Scientist: Which surface does this nanobody cover on its target, a COG4315 family predicted lipoprotein from Cytophagales?

Target: MGKTLYGFKNDKFNKNNYTNQNAAHDAVWPIYETDQIVVPSTLDKNNFGSITLFGKKQLTYKGWPLYYFDQDGNTRGANKGISFPRAGVWPVVNKDIAAAPQ

Starting nanobody: QVQLQESGGGLVQAGGSLKLSCTASGLTFSDYSMGWFRQIARKKREFVASIEGIDGYTNYLDSVKGRFIISRDDAKNTLYLQMNSLKPEDTAVYYCAAAYEKYGGIYEAIIDYWGQGTQVTVSS

Predicted structure:
């Protein structure tokens, strides 16, 4: 139904450590903005939050700031980001993900 | 000011070897993942190999796996690329690249600093 959402391994609870306002840098892993309120049907609605980032609101899940991966495009179920640039850097966010570290 | 300086390029016969070096100044080398990119004439610059600063994780372009070996010596602020079994299609300008380690790897969109490049030419 929706595009795959990712977390970033170096983020902290409600803290985006990736996005830096460089257009090329930020375009690879765009933030999930809260004005795109289509709640992913596979996630628990009670675990969403948001953070303010450079004047935009980014959706979080269990404290993980949420991102898309540009190379997935608009293809449902595409998950090319699980291995780019290598496995473990951008895990897929699923319902049972552990909360982001403080 | 940050400076990355490549050396070790040159002309080599197919099947031969070269070792590239890149010396960094003006940065804390261990805070950076390092990589090599190459630009083949009239093509986009492409990723060749990377080595992460903290855990030493290496990654390679598929066409160079088993032939190229990336390494780093943090005490000397130097990145290396050992290139073996060279082919004419490896002919390119090779660039040293650095990205802040916490961006999680090496790919062109996140590179903070580039070297000036060194030419590698592989004759048939």

Colleague: Mostly loops and a little helix, combining aromatic residues such as Tyr18, Trp29 and Phe84 with the charged Arg86. Numbering runs sequentially along each chain, without an antibody scheme. All structures and binding changes here are computed, and no measurement confirms them.

Scientist: What do the nanobody mutations p.Glu52Asn, p.Asp55Glu and p.Tyr103Ala do together?

Colleague: Predicted affinity decreases sharply. Originally, Glu52 and Asp55 in CDR2 form salt bridges with target Arg86, while Tyr103 in CDR3 hydrogen-bonds to target Asn20 and rests against His25. The variant has no reliable pose, and losing either a charge or a ring could contribute.

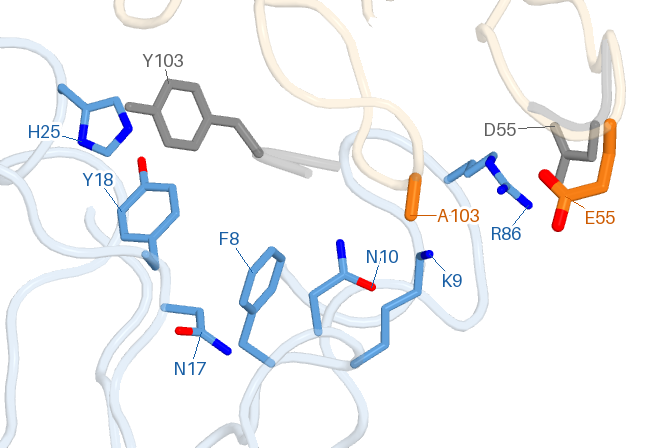
p.Tyr103Ala and p.Asp55Glu overlaid on the earlier pose near His25 and Arg86, with old side chains gray, new ones orange and target residues blue. Throughout, dashed lines are the polar contacts of just the one model drawn; the text goes by what most predictions agree on, which may be fewer bonds.

Scientist: And p.Lys102His, p.Gly105Ile and p.Tyr107Phe, all in CDR3?

Colleague: That is a much poorer predicted binder, with no dependable placement. Lys102's backbone normally bonds to target Asn10, and Gly105 grazes Pro85. Tyr107 hydrogen-bonds to target Tyr18 and Trp29 and packs against Val28, Phe84 and Pro85. Phenylalanine lacks its hydroxyl, but no mutation is isolated.

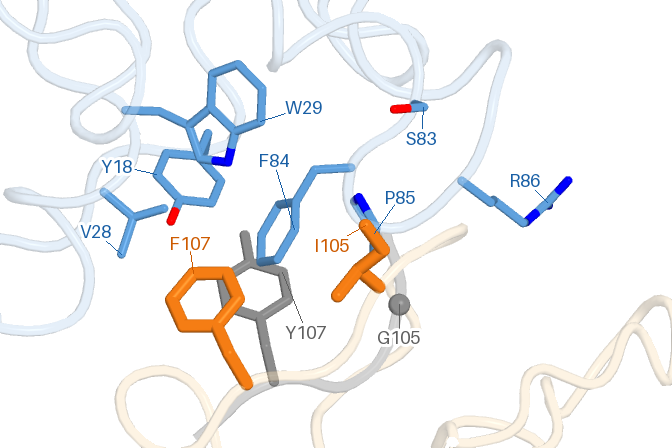
p.Tyr107Phe and p.Gly105Ile overlaid on the earlier pose near Tyr18, Trp29 and Pro85.

Scientist: What about p.Tyr57Phe alone?

Colleague: Predicted affinity decreases greatly. Tyr57, in CDR2, lies against target Arg86. Phenylalanine keeps the ring, so that contact doesn't explain why the pose becomes uncertain.

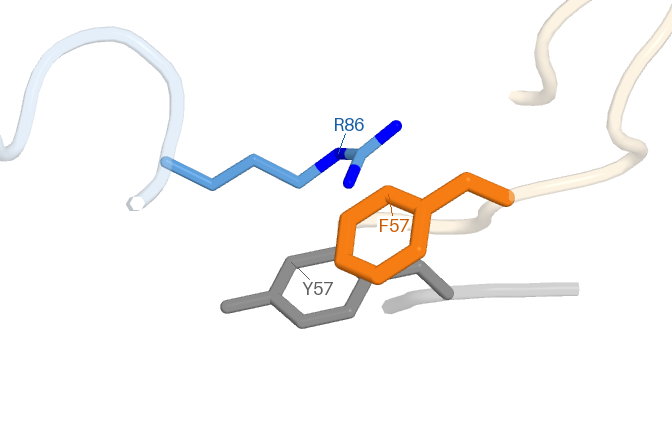
p.Tyr57Phe beside target Arg86.

Scientist: How does p.Tyr57Trp fare with p.Asn59Ile and p.Ile110Leu?

Colleague: It is a far poorer predicted binder, without a credible pose. Besides Tyr57, this alters CDR2's Asn59, which brushes target Pro85, and CDR3's Ile110, which contacts Tyr18 and His25. Any of the new shapes might fit badly.

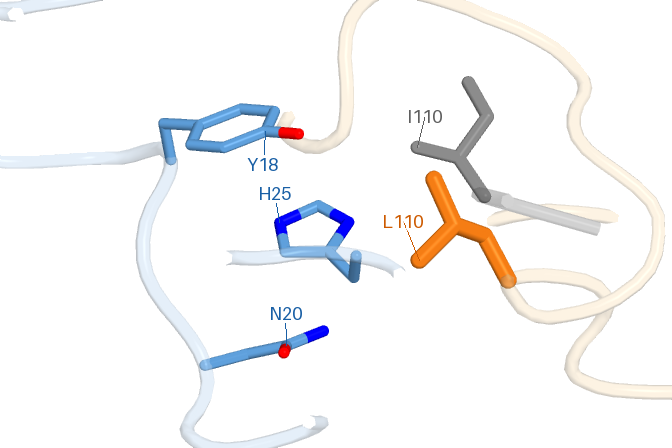
p.Ile110Leu near target Tyr18, Asn20 and His25.

Scientist: And p.Tyr103Phe?

Colleague: Predicted affinity decreases steeply, and no clear pose emerges. Removing the hydroxyl may cost the hydrogen bond to target Asn20, even though a ring remains available for His25.

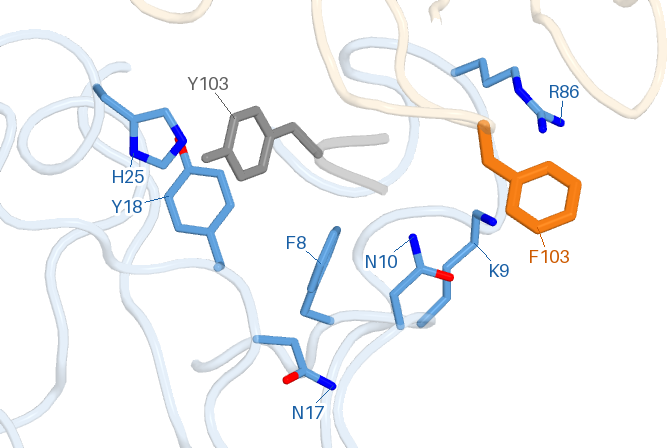
p.Tyr103Phe overlaid on the earlier pose near Tyr18 and His25.

Scientist: What follows from p.Tyr103His, p.Gly105Val and p.Tyr107Thr?

Colleague: A large decrease in predicted affinity, with the placement unresolved. Both tyrosines shrink, and a branched side chain replaces the glycine beside target Pro85. Lost packing or crowding could be responsible.

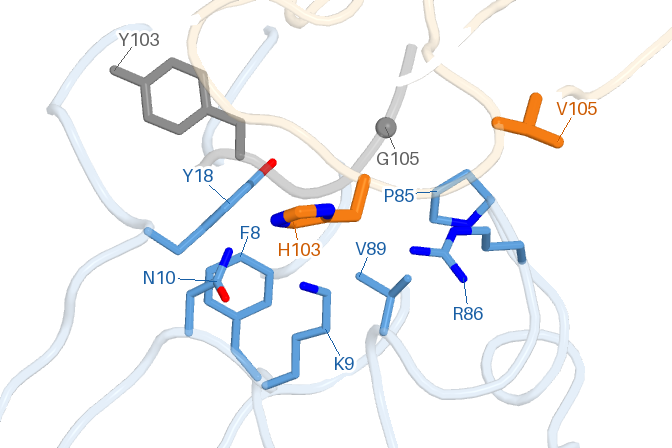
p.Tyr103His and p.Gly105Val overlaid on the earlier pose near Tyr18 and Pro85.

Scientist: What about p.Ala109Gly in CDR3?

Colleague: The variant is a much poorer predicted binder. Ala109 only skims target Ala24, His25 and Val28, yet glycine yields no trustworthy pose. Extra loop flexibility is a possible reason.

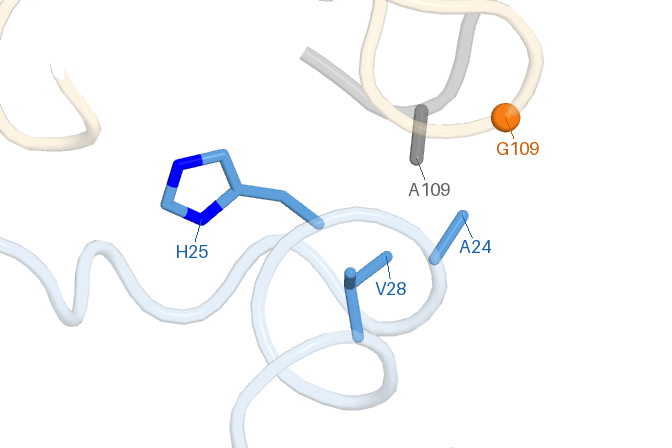
p.Ala109Gly near target Ala24, His25 and Val28.

Scientist: And p.Tyr57Arg?

Colleague: Predicted affinity decreases heavily, and the pose is uncertain. A positive charge replaces the ring against target Arg86, so repulsion is plausible.

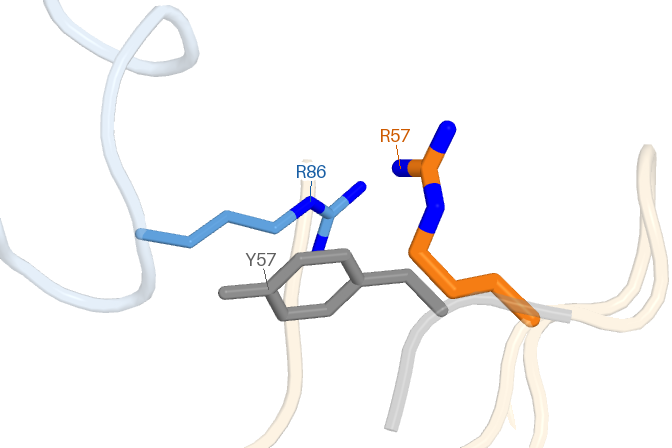
p.Tyr57Arg beside target Arg86.

Scientist: What does p.Lys102Gln do?

Colleague: Predicted affinity increases, making this the best design so far. The hydrogen bond to target Asn10 persists, as it uses the nanobody's backbone. The side chain loses its charge, but the unchanged contact doesn't explain the gain.

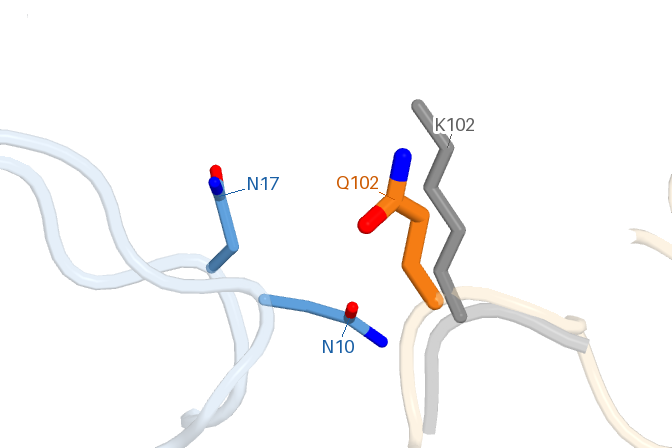
p.Lys102Gln near target Asn10 and Asn17.

Scientist: With Gln102 carried forward, what about p.Tyr107Lys?

Colleague: It is a far poorer predicted binder and cannot be placed reliably. A flexible, charged chain probably substitutes badly for a ring among target Val28, Phe84 and Pro85.

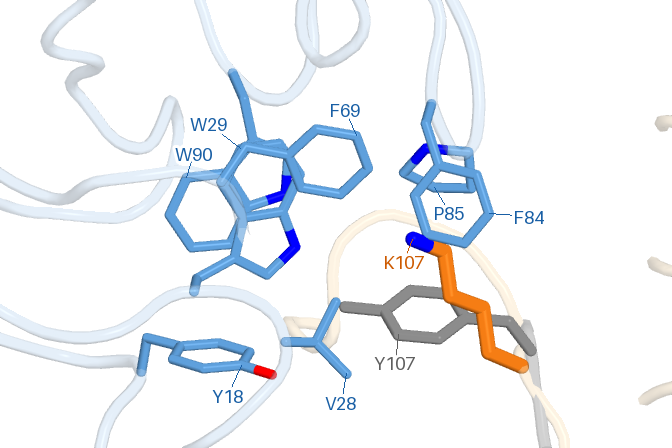
p.Tyr107Lys overlaid on the earlier pose near Val28, Phe84 and Pro85.

Scientist: And p.Tyr57Phe on this background?

Colleague: Predicted affinity is essentially unchanged, so Tyr57 stays. Phenylalanine lies against target Arg86 just as tyrosine does. The hydroxyl seems dispensable here, so the earlier loss may reflect the background or prediction uncertainty.

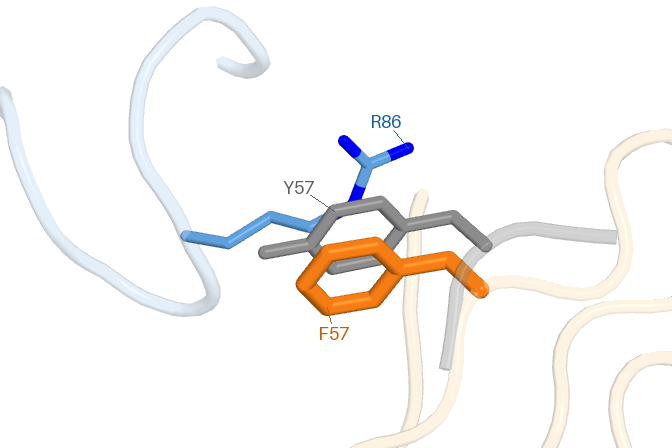
p.Tyr57Phe next to target Arg86.

Scientist: How about p.Asn59Arg, p.Tyr103Met and p.Tyr107Gly?

Colleague: Predicted affinity decreases drastically, with no convincing pose. Tyr103 in the best design so far contacts target Tyr18, His25 and Asn20. Removing both CDR3 rings probably sacrifices much packing, though the arginine introduced near target Pro85 could also matter.

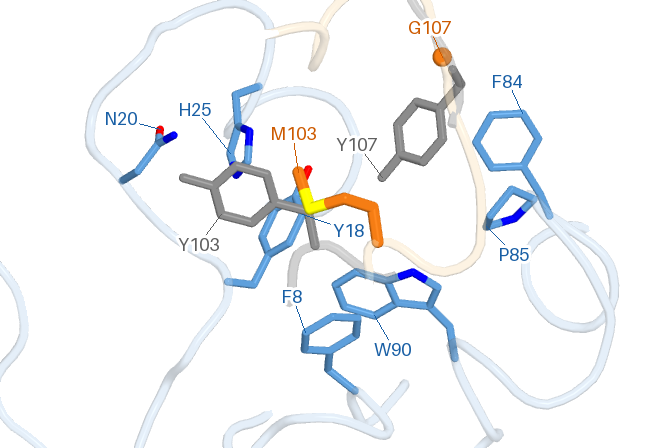
p.Tyr107Gly and p.Tyr103Met overlaid on the earlier pose near Tyr18, His25 and Phe84.

Scientist: What about p.Asp112Glu in CDR3?

Colleague: It makes a better predicted binder and is kept. Neither acid touches the target consistently, so any effect of the longer side chain is presumably indirect.

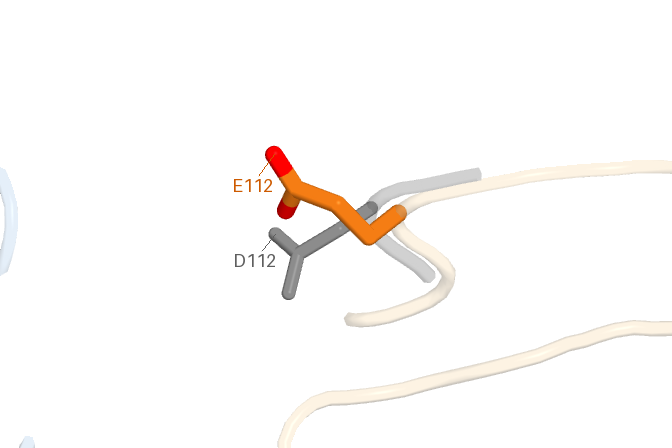
p.Asp112Glu, with no target residue close enough to draw.

Scientist: Now with Gln102 and Glu112, what does p.Glu52Asp do?

Colleague: Predicted affinity decreases. The shorter acid still pairs with target Arg86, and nanobody Ala109 gains packing against target Ala24. These contacts don't account for the loss.

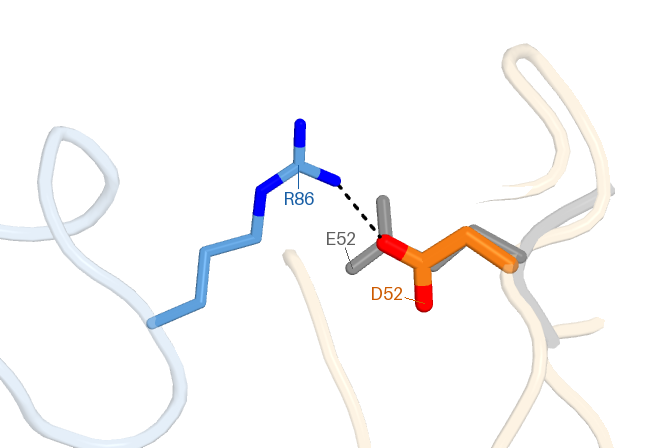
p.Glu52Asp beside target Arg86.

Scientist: And p.Glu52Asp combined with p.Tyr100Leu and p.Gln102Lys?

Colleague: Predicted affinity increases, and all three are carried forward. The bonds to target Arg86 and Asn10 remain, while nanobody Ile110 loses contact with target Tyr18. Position 100, in CDR3, has no steady contact before or after. Asp52 alone is unfavorable and Lys102 undoes an earlier gain, so Leu100 or the combination may be responsible, but leucine is never tested alone.

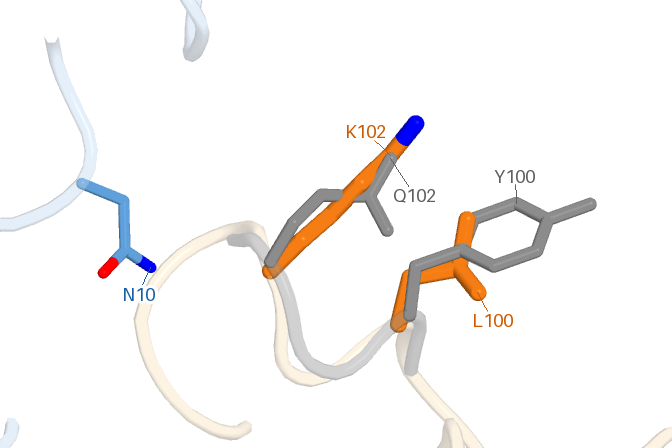
p.Gln102Lys and p.Tyr100Leu, with target Asn10.

Scientist: What comes of p.Tyr57Asp, p.Asn59Tyr and p.Tyr103Ile?

Colleague: A much poorer predicted binder, lacking a reliable pose. It gives up the rings against target Arg86 and against Tyr18 and His25, and adds bulk near Pro85. Their effects can't be separated.

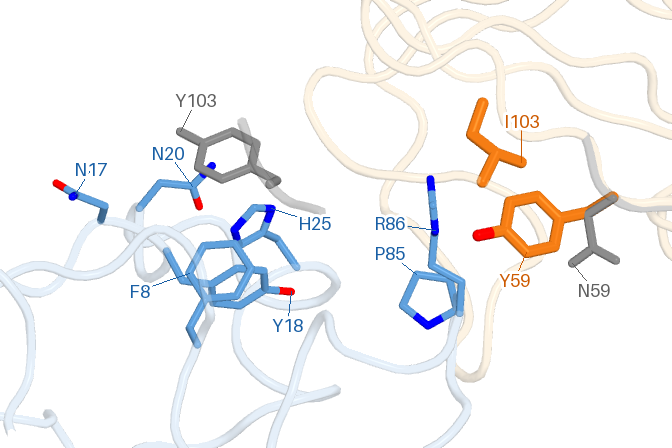
p.Tyr103Ile and p.Asn59Tyr overlaid on the earlier pose near Tyr18, His25 and Pro85.

Scientist: And p.Gly104Ile in CDR3?

Colleague: Predicted affinity decreases sharply. Gly104 lightly touches target Phe8, Asn10, Pro85 and Val89. With isoleucine the nanobody shifts, and the new side chain meets Val28 instead, suggesting that the original spot has too little room.

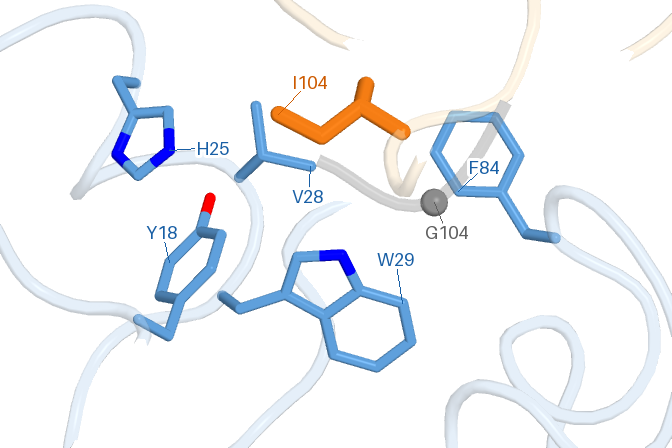
p.Gly104Ile near target Val28 and Trp29, with the old binder overlaid on the new pose.

Scientist: What about p.Asp31Ser, p.Gly53Ala and p.Ile111Val?

Colleague: Predicted affinity holds about level, and they aren't kept. These positions, in CDR1, CDR2 and CDR3 respectively, make no lasting target contact in either design, which may explain the tolerance.

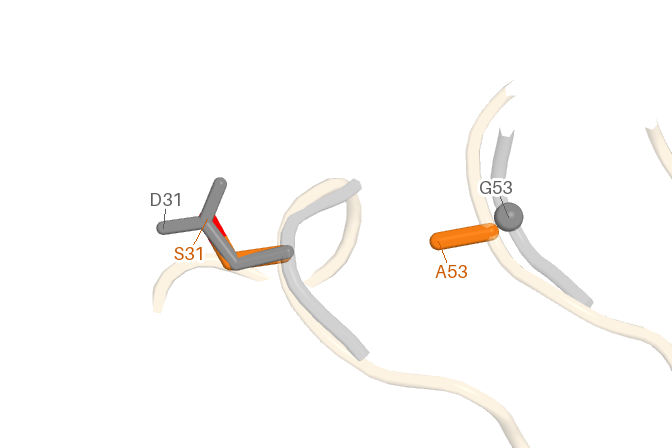
p.Asp31Ser and p.Gly53Ala, with no target residue close enough to draw.

Scientist: And p.Tyr107Gln?

Colleague: The variant is a far poorer predicted binder. Glutamine keeps the hydrogen bond to target Trp29 and packing with Phe84 and Pro85, but loses Tyr18 and Val28. Tyrosine's ring and hydroxyl apparently span a site that the amide only partly fills.

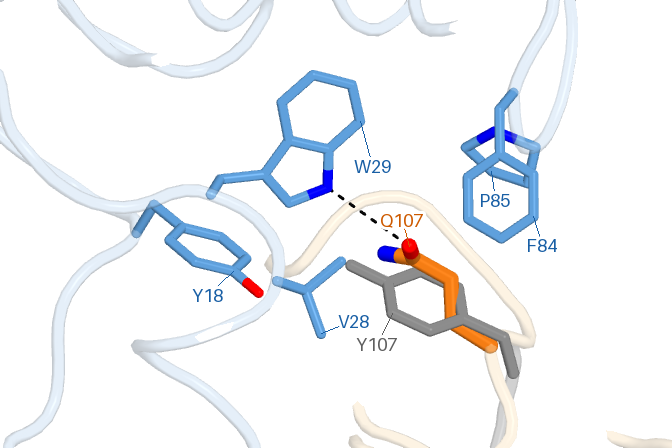
p.Tyr107Gln among target Tyr18, Val28, Trp29, Phe84 and Pro85.

Scientist: Which design is best overall?

Colleague: The one carrying p.Glu52Asp, p.Tyr100Leu and p.Asp112Glu, with position 102 back to lysine. It is a much better predicted binder than the start, with a confidently modelled interface.

Final nanobody: QVQLQESGGGLVQAGGSLKLSCTASGLTFSDYSMGWFRQIARKKREFVASIDGIDGYTNYLDSVKGRFIISRDDAKNTLYLQMNSLKPEDTAVYYCAAALEKYGGIYEAIIEYWGQGTQVTVSS

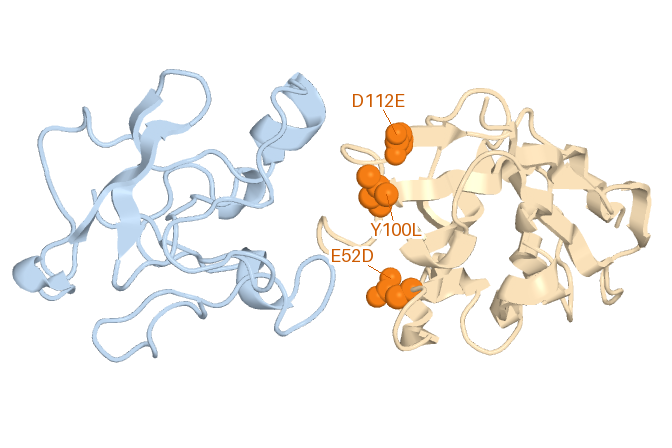
The final complex, with the target pale blue, the nanobody pale orange and side chains differing from the start as orange spheres.

Scientist: So what does this target want from a binder?

Colleague: The predictions favor acids at nanobody positions 52 and 55 and an aromatic ring at 57, all around target Arg86. In CDR3, they favor Tyr107 reaching from target Tyr18 and Trp29 to Val28, Phe84 and Pro85, and Tyr103 against Tyr18 and His25, although its Asn20 bond is absent from the final design. Position 102 binds target Asn10 through its backbone, with either lysine or glutamine, while Ala109 and Ile110 cover the target helix at Ala24 and His25.

They argue against replacing either CDR3 tyrosine, adding bulk at 104, or placing glycine at 109 or arginine at 57. The predicted gains come with these anchors preserved and with mutations such as p.Asp112Glu outside the steady contacts, whose benefit remains unexplained.